# A nanobody for the acidic face of a DUF6894 protein

How can a binder cover a surface that is both oily and negatively charged? This site on a DUF6894 domain-containing protein from the Rhizobium/Agrobacterium group mixes aromatic and aliphatic side chains with aspartates and glutamates. Nonpolar groups favor burial, whereas carboxylates are costly to strip of water unless they find new partners.

Target sequence: MSSFQFRFWDRDGAVATDEIYEFRDLFAAVDEAKLVLAEMVLDGIPAKSGDVMAVEVVNADGVIAAKVGLTLSVDYPSA

Starting nanobody: QVQLQESGGGLVQAGGSLRLSCAASGNVSGIRGMGWYRQAPGKEREFVAAIAGRVITEYADSVKGRFTISRDNAKNTVYLQMNSLKPEDTAVYYCASIFGGYWGQGTQVTVSS

The two are predicted to dock like this:
Amino acid sequence: MSSFQFRFWDRDGAVATDEIYEFRDLFAAVDEAKLVLAEMVLDGIPAKSGDVMAVEVVNADGVIAAKVGLTLSVDYPSA
Amino acid sequence: QVQLQESGGGLVQAGGSLRLSCAASGNVSGIRGMGWYRQAPGKEREFVAAIAGRVITEYADSVKGRFTISRDNAKNTVYLQMNSLKPEDTAVYYCASIFGGYWGQGTQVTVSS
């Protein structure tokens, strides 16, 4: 079991978890981050092209071990 | 469109317990991150608790160990179990989608000494 924290952010700011969560490995923690990101999308798509939405997986040493993210892009090709 | 409705507030003596519920209705599909916030008269709204993903639960320091957030996805309902209540917990409690723009109308919790 390994310890991780999560940091959620979009263009309005970032929120880090205070709690430490135990997972079998980094891949299991990344799977949780993917699920959180899906919930963030359901609550609102980034409003404009270039907006970023991400969940960072932080290990016990305080290092970002993975970043799971989305960037919204809108392309109007014949304008 | 999603509507959030809180219930379970009321008057309770210090040391007592209350359980708040937040039911989501309308065009509701999929899993949602949900949270509780509170606002006392003359103060800014503050974070209380949040639930997201499969295992993530977060609490403000002032309520850790006393409050528990939980979720019933089959009922589209989030709960806040509040134990060992203190007069400083007196506030209007709001549920909200923690990543989106949906808010409930609020429910009053009053803790008498």

Numbering is sequential along each chain, with no antibody scheme. All structures and outcomes here are computed predictions, untested by experiment.

At the start, the nanobody's CDR2 loop lies between the target's helix, which carries E32, V36 and E39, and its strand residues F6, F8 and Y21. CDR1 and CDR3 meet near target D43 at the end of that helix. Each variant is built on the parent, the best design up to that point, and compared with it. Substitutions always refer to the nanobody.

## The end of the target helix

What do I31D and R32H do together in CDR1? The pair is predicted to be neutral, and the parent stays. I31 rests against target E39, which D31 only grazes. R32 forms a salt bridge with target D43, while H32 hydrogen-bonds to it and lies against target L42 and D43. These new contacts may offset the lost ones.

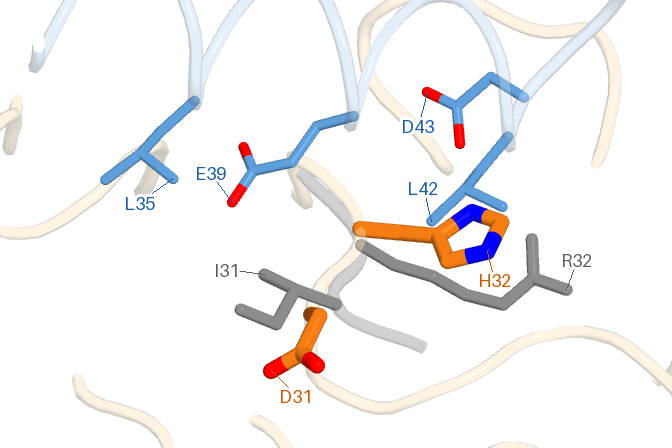
I31D and R32H beside target L35, E39, L42 and D43, with old side chains in gray, new ones in orange and target residues in blue. Only one of the repeated predictions is pictured each time, with dashes for its possible hydrogen bonds; some don't hold up in repeat predictions, and the text doesn't count them.

How does CDR3 respond to S97G with I98A? This variant scores below the parent and cannot be placed reliably on the target. Both original residues only brush target D43, so lost contacts explain little. Trimming two neighboring side chains may leave the loop less well supported.

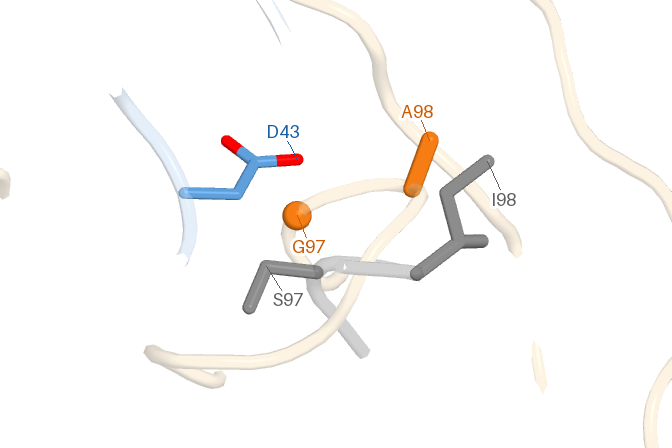
S97G and I98A near target D43.

## CDR2 between helix and strands

What happens with A52N? It is predicted to be strongly deleterious. A52 makes only glancing contact with target E32 and E39, and the asparagine variant has no dependable binding pose. A polar amide may lack hydrogen-bond partners in this spot near target V36.

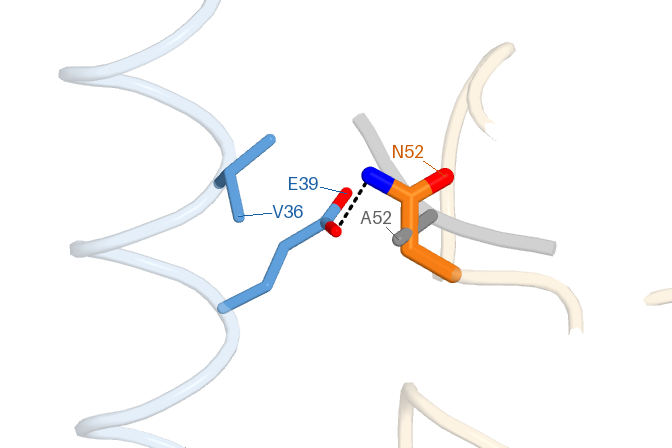
A52N near target V36 and E39.

What about E58H, farther along CDR2? The variant scores below the parent. E58 lies against target T17 and E19 and hydrogen-bonds to target Y21 and the backbone of target D18 and E19. With histidine, the docking becomes uncertain. A carboxylate can accept several hydrogen bonds at once, which an imidazole ring probably cannot reproduce here.

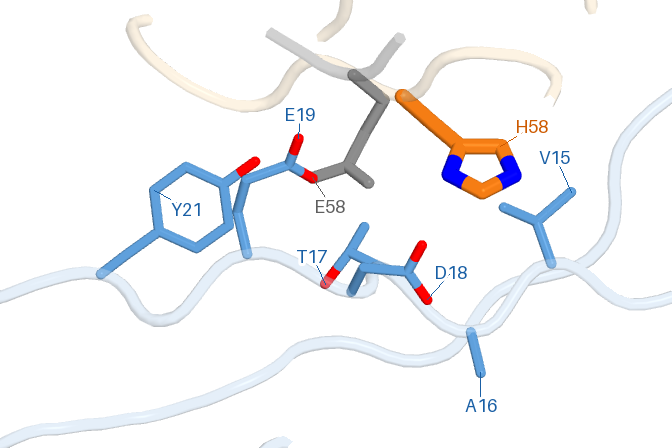
E58H beside target T17, D18, E19 and Y21.

How does E58L compare? It scores far below the parent, again without a trustworthy pose. A leucine side chain can make none of glutamate's hydrogen bonds, so it would presumably cover the target loop's polar groups while giving them no partner.

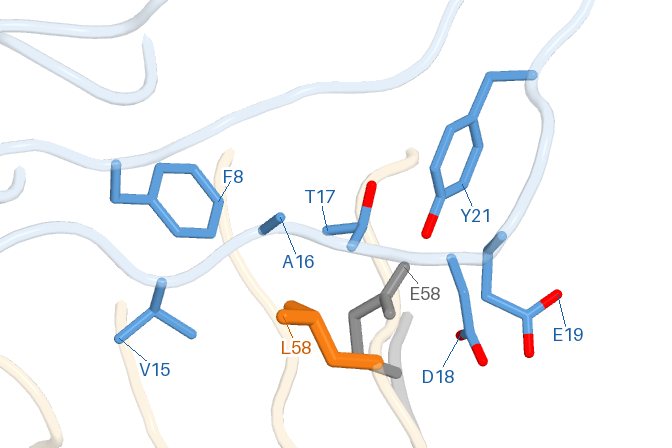
E58L among target F8, T17, D18, E19 and Y21.

What follows from G53S combined with I56V? The pair is predicted to be strongly deleterious, and no clear complex emerges. In the parent, the G53 backbone hydrogen-bonds to target E39, and I56 nestles among target F6, F8, Y21 and E32. Serine could crowd the helix and valine could underfill the aromatic patch, but their effects cannot be separated.

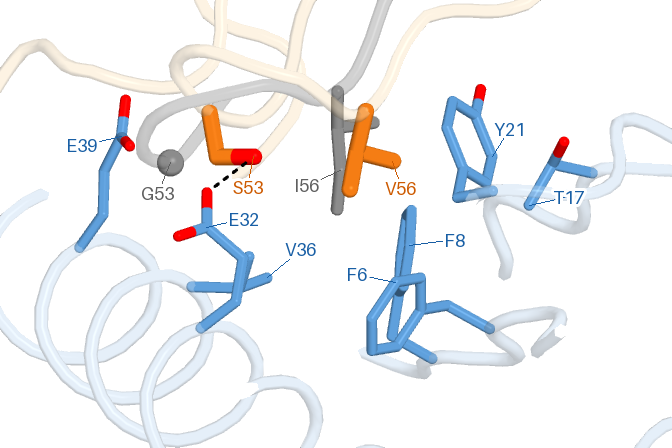
G53S and I56V with target F6, F8, Y21, E32, V36 and E39.

## The flanks of the helix

What is the effect of F99L with G100E in CDR3? The variant scores far below the parent, and its position on the target is unresolved. F99 covers target V36, E39, M40 and D43, with a backbone hydrogen bond to D43. G100 just reaches that same aspartate, so a glutamate here could be repelled. The smaller side chain at 99 may also contribute.

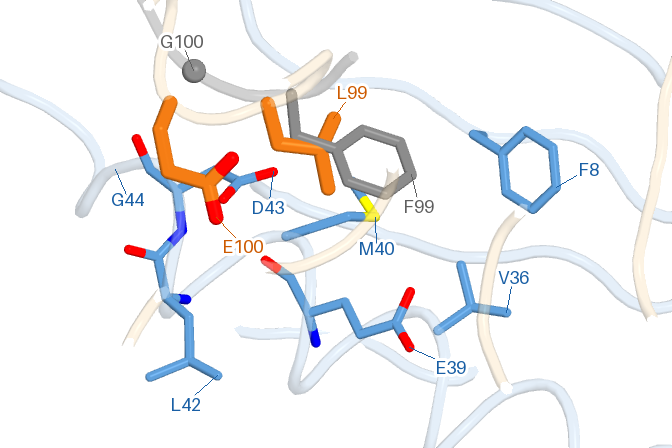
F99L and G100E laid onto the parent's pose, near target V36, E39, M40 and D43.

And R54L with E58Q in CDR2? This pair is predicted to be deleterious, with no settled binding arrangement. R54 leans on target L35 and hydrogen-bonds to target E32 through its backbone. Leucine removes a positive charge near an acidic surface, while glutamine turns one of E58's acceptor oxygens into a donor group. Either could matter.

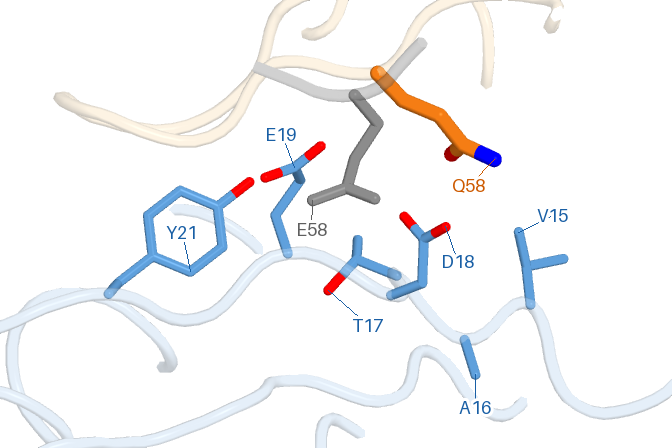
E58Q beside target T17, D18, E19 and Y21.

How do A52M and T57I fare in the same loop? Together they score above the parent, and this variant becomes the new parent. Where alanine hardly reaches the target, M52 packs against target F8 and V36. I57 keeps the backbone hydrogen bond that T57 makes to target Y21. Filling a nonpolar gap at 52 is a plausible explanation and fits the poor showing of asparagine, though isoleucine could also help by favoring an extended backbone.

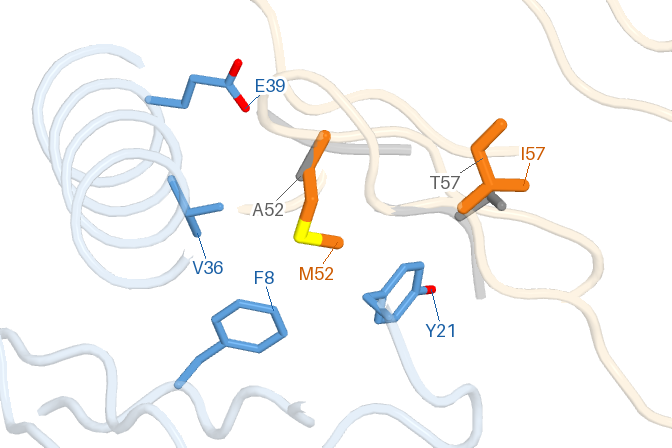
A52M and T57I with target F8, Y21, V36 and E39.

## CDR1 and CDR2 along the helix

What does I31G do to CDR1? It is predicted to be neutral and is not kept. In this parent I31 only skims target D43, and G31 is similarly loose against target E39 and L42. Neighboring R32 gains packing against target D43 and a hydrogen bond to the target L42 backbone. Nanobody D61 moves away from the like charge of target D18, but F99 loses contact with target E39.

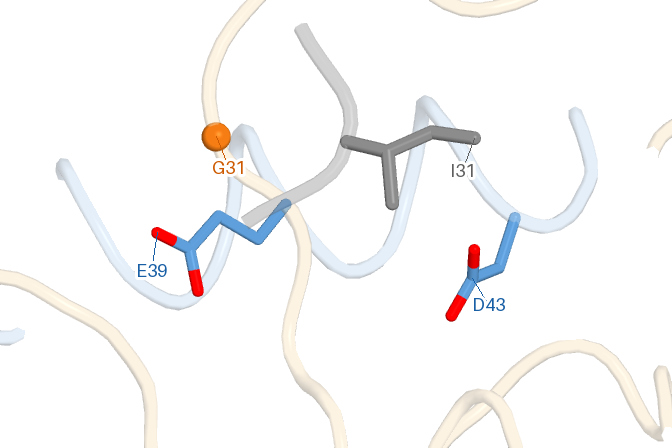
I31G near target E39 and D43.

What comes of G53L in CDR2? The variant scores far below the parent, and the model finds no convincing way to dock it. Glycine brings its backbone close enough to bond with target E39. Leucine probably has no room there, or cannot adopt the same backbone shape.

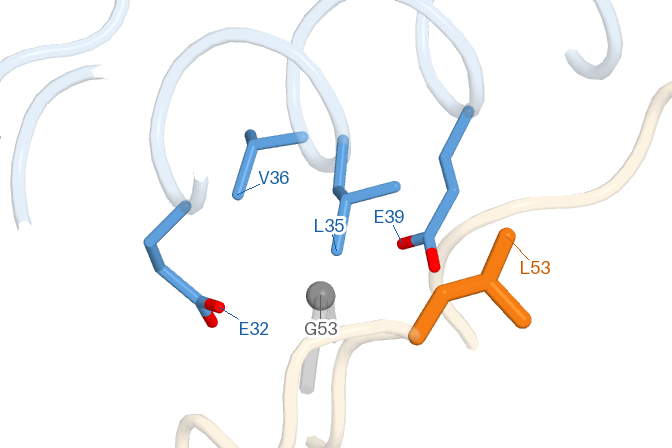
G53L laid onto the parent's pose, against target E32, L35, V36 and E39.

What if I31G is paired with V28T, also in CDR1? The variant scores level with the parent, which is retained. Neither valine nor threonine at 28 touches the target consistently. G31 again trades a faint contact with target D43 for faint ones with target E39 and L42, and R32 again bonds to the target L42 backbone.

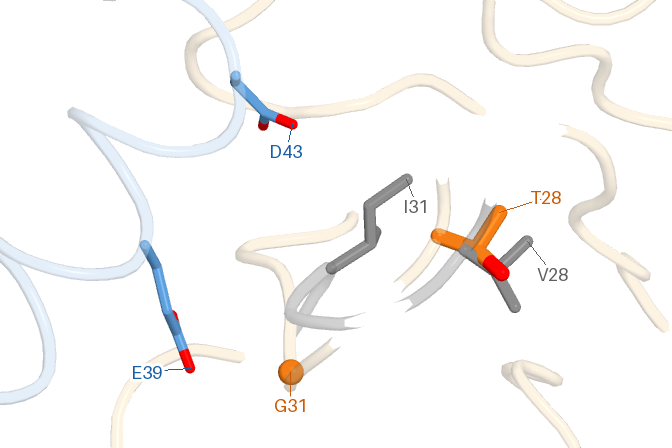
V28T and I31G, with target E39 and D43.

## CDR3 and the center of the site

How does F99L perform alongside G101K in CDR3? The combination is predicted to be beneficial and is carried forward. G101 has no lasting target contact, whereas K101 forms salt bridges with target D10 and D12. L99 keeps target M40 and reaches target D10, giving up F99's contacts with target V36, E39 and D43. Nanobody S97 now hydrogen-bonds to target D43, and Y102 rests against it. Since F99L appears in both this variant and the G100E one, the contrast suggests that this acidic region prefers a positive charge, although lysine is never tested alone.

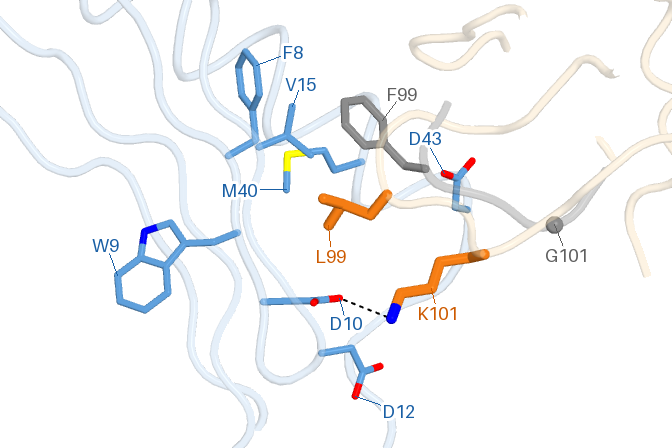
F99L and G101K with target F8, W9, D10, D12, V15, M40 and D43.

What does G53D do in CDR2? It is predicted to be strongly deleterious, leaving the binding mode undefined. Aspartate would put a negative charge near target E32 and E39, where the glycine backbone makes its hydrogen bond. Yet uncharged leucine also fares badly, so crowding or backbone strain is the likelier shared cause.

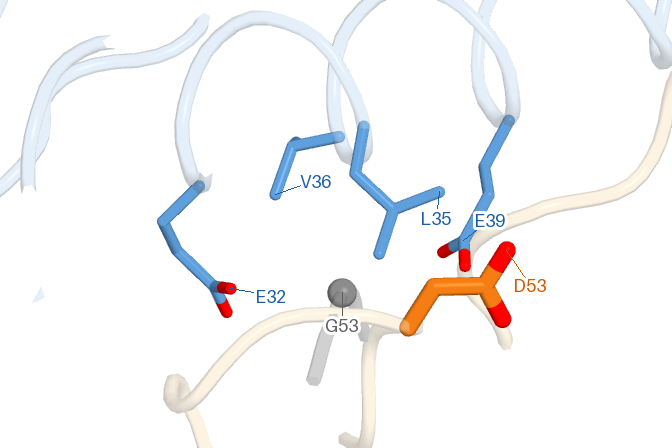
G53D laid onto the parent's pose, near target E32, L35, V36 and E39.

What about M52F, next door? The substitution is predicted to be neutral, so methionine stays. F52 keeps the packing against target F8 and V36 and adds target T17. Nanobody V28 also reaches target L42, while I98 meets target M40 and bonds to target D43 through its backbone. These extra contacts bring no clear gain, suggesting that either hydrophobic side chain fills the space adequately.

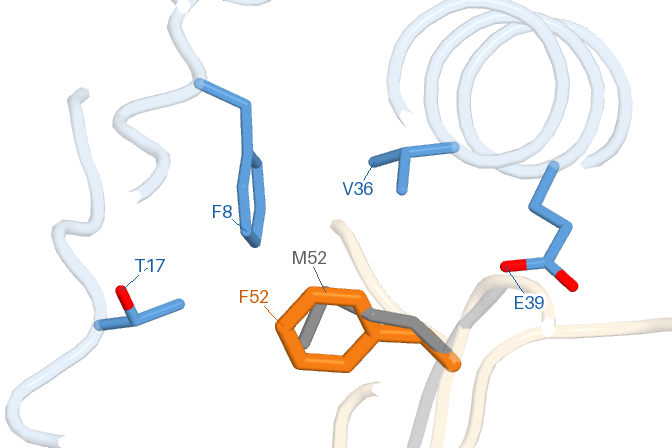
M52F among target F8, T17, V36 and E39.

## Across the three loops

What results from I31L in CDR1 with E58Q in CDR2? The variant scores far below the parent. L31 settles against target L42, which I31 only grazes. Q58 still touches target T17 but loses the packing on target E19 and the hydrogen bonds to target Y21 and the D18 and E19 backbone. K101 also loses its salt bridge to target D12. The change at 58 is the likelier cause, as every variant replacing this glutamate scores lower. Its hydrogen bonds appear to outweigh its unfavorable closeness to target D18.

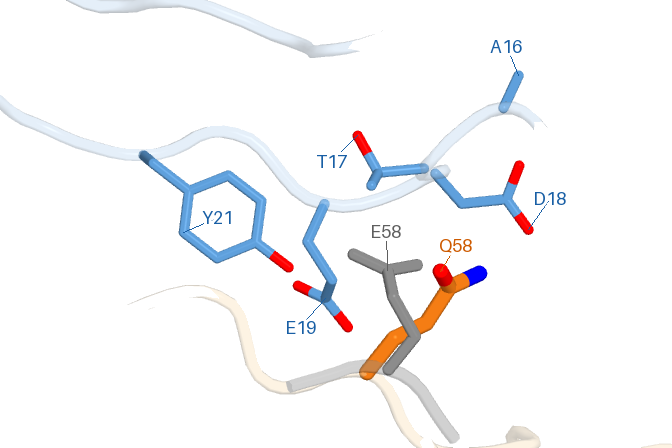
E58Q beside target A16, T17, D18, E19 and Y21.

How do G53I in CDR2 and I98T in CDR3 work out? They are predicted to be strongly deleterious, and no reliable pose is found. I98 has only marginal contact with target M40 and D43, while G53 supplies the backbone bond to target E39. Branched isoleucine fits the pattern of poorly tolerated side chains at 53, though threonine may share the blame.

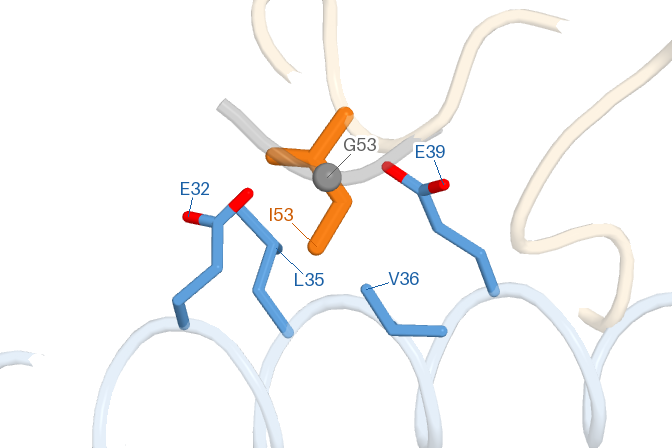
G53I laid onto the parent's pose, against target E32, L35, V36 and E39.

What does I31G do in CDR1 of the present parent? Here it scores above the parent and is adopted. Glycine, like isoleucine, makes only light contact with target E39 and L42. The differences lie in CDR3, where L99 gains packing against target W9, A14 and V15, and S97 loses its hydrogen bond to target D43. Removing the side chain may let the altered CDR3 settle differently, but the contacts do not show how. The same substitution is neutral before L99 and K101 arrive, so its value seems to depend on context.

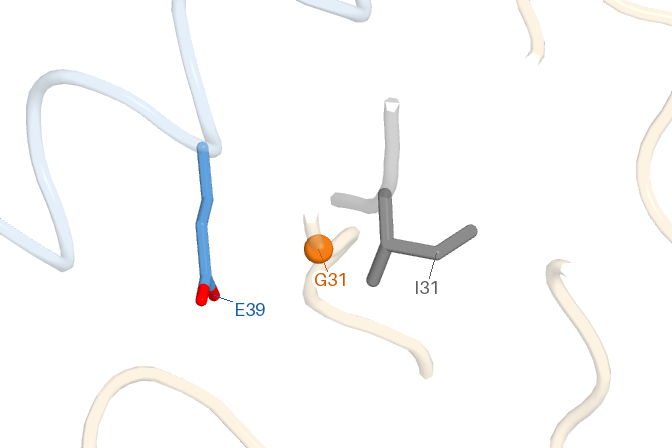
I31G near target E39.

What happens when I57T and K101G restore two starting residues in CDR2 and CDR3? The variant scores far below the parent and is set aside, with its docking in doubt. Glycine cannot make K101's salt bridges to target D10 and D12. Threonine can make I57's backbone bond to target Y21, as it does in the starting design. This points toward the lost lysine without isolating it.

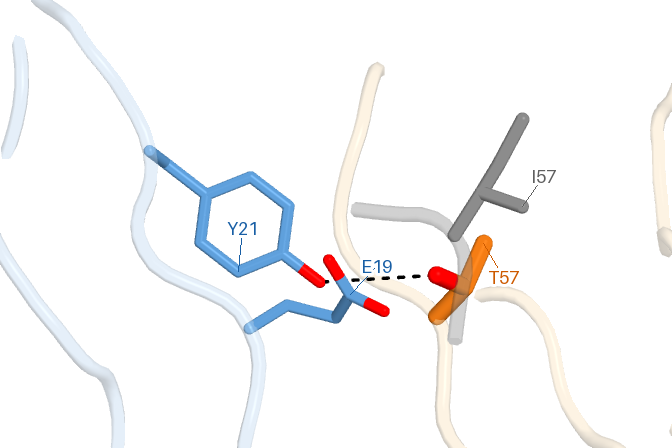
I57T beside target E19 and Y21.

## The whole interface

The best design carries I31G, A52M, T57I, F99L and G101K. It scores far above the starting nanobody, and its interface is predicted with confidence.

Final nanobody: QVQLQESGGGLVQAGGSLRLSCAASGNVSGGRGMGWYRQAPGKEREFVAAIMGRVIIEYADSVKGRFTISRDNAKNTVYLQMNSLKPEDTAVYYCASILGKYWGQGTQVTVSS

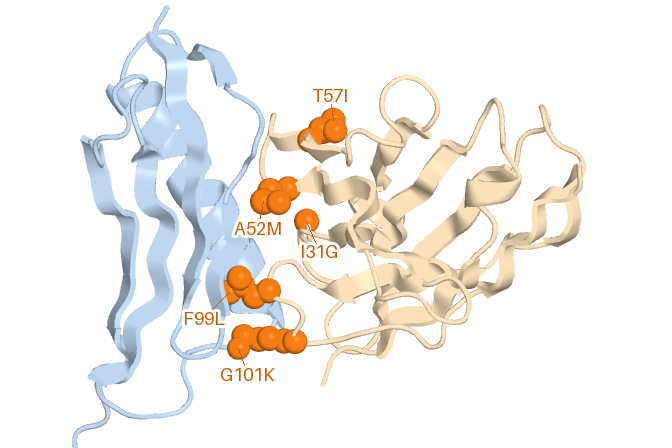
The final complex, with the target in pale blue, the nanobody in pale orange and side chains that differ from the start as orange spheres.

What does this target want from a binder? The predictions favor nonpolar side chains over its hydrophobic patches. Methionine or phenylalanine at 52 covers target F8 and V36, and I56 sits among target F6, F8 and Y21. L99, in the company of K101, lies across target F8, W9, D10, A14 and V15.

Around these patches, the favored design pairs positive charges with the target's acids: K101 with D10 and D12, R32 with D43, and framework K64 and R71 with E19 and E39, respectively. The framework pair is never varied, and histidine is tolerated at 32 alongside D31. Position 58 is the exception, favoring glutamate to bond with target Y21 and the nearby loop backbone.

Backbone hydrogen bonds from nanobody positions 33, 53, 54, 55 and 57 complete the fit. The predictions favor glycine at 53, and also at 31 once CDR3 carries L99 and K101. They argue against any side chain tried at 53, asparagine at 52 and replacing E58. On the weaker evidence of paired substitutions, they also discourage trimming 97 and 98, putting an acid at 100 or removing the lysine at 101.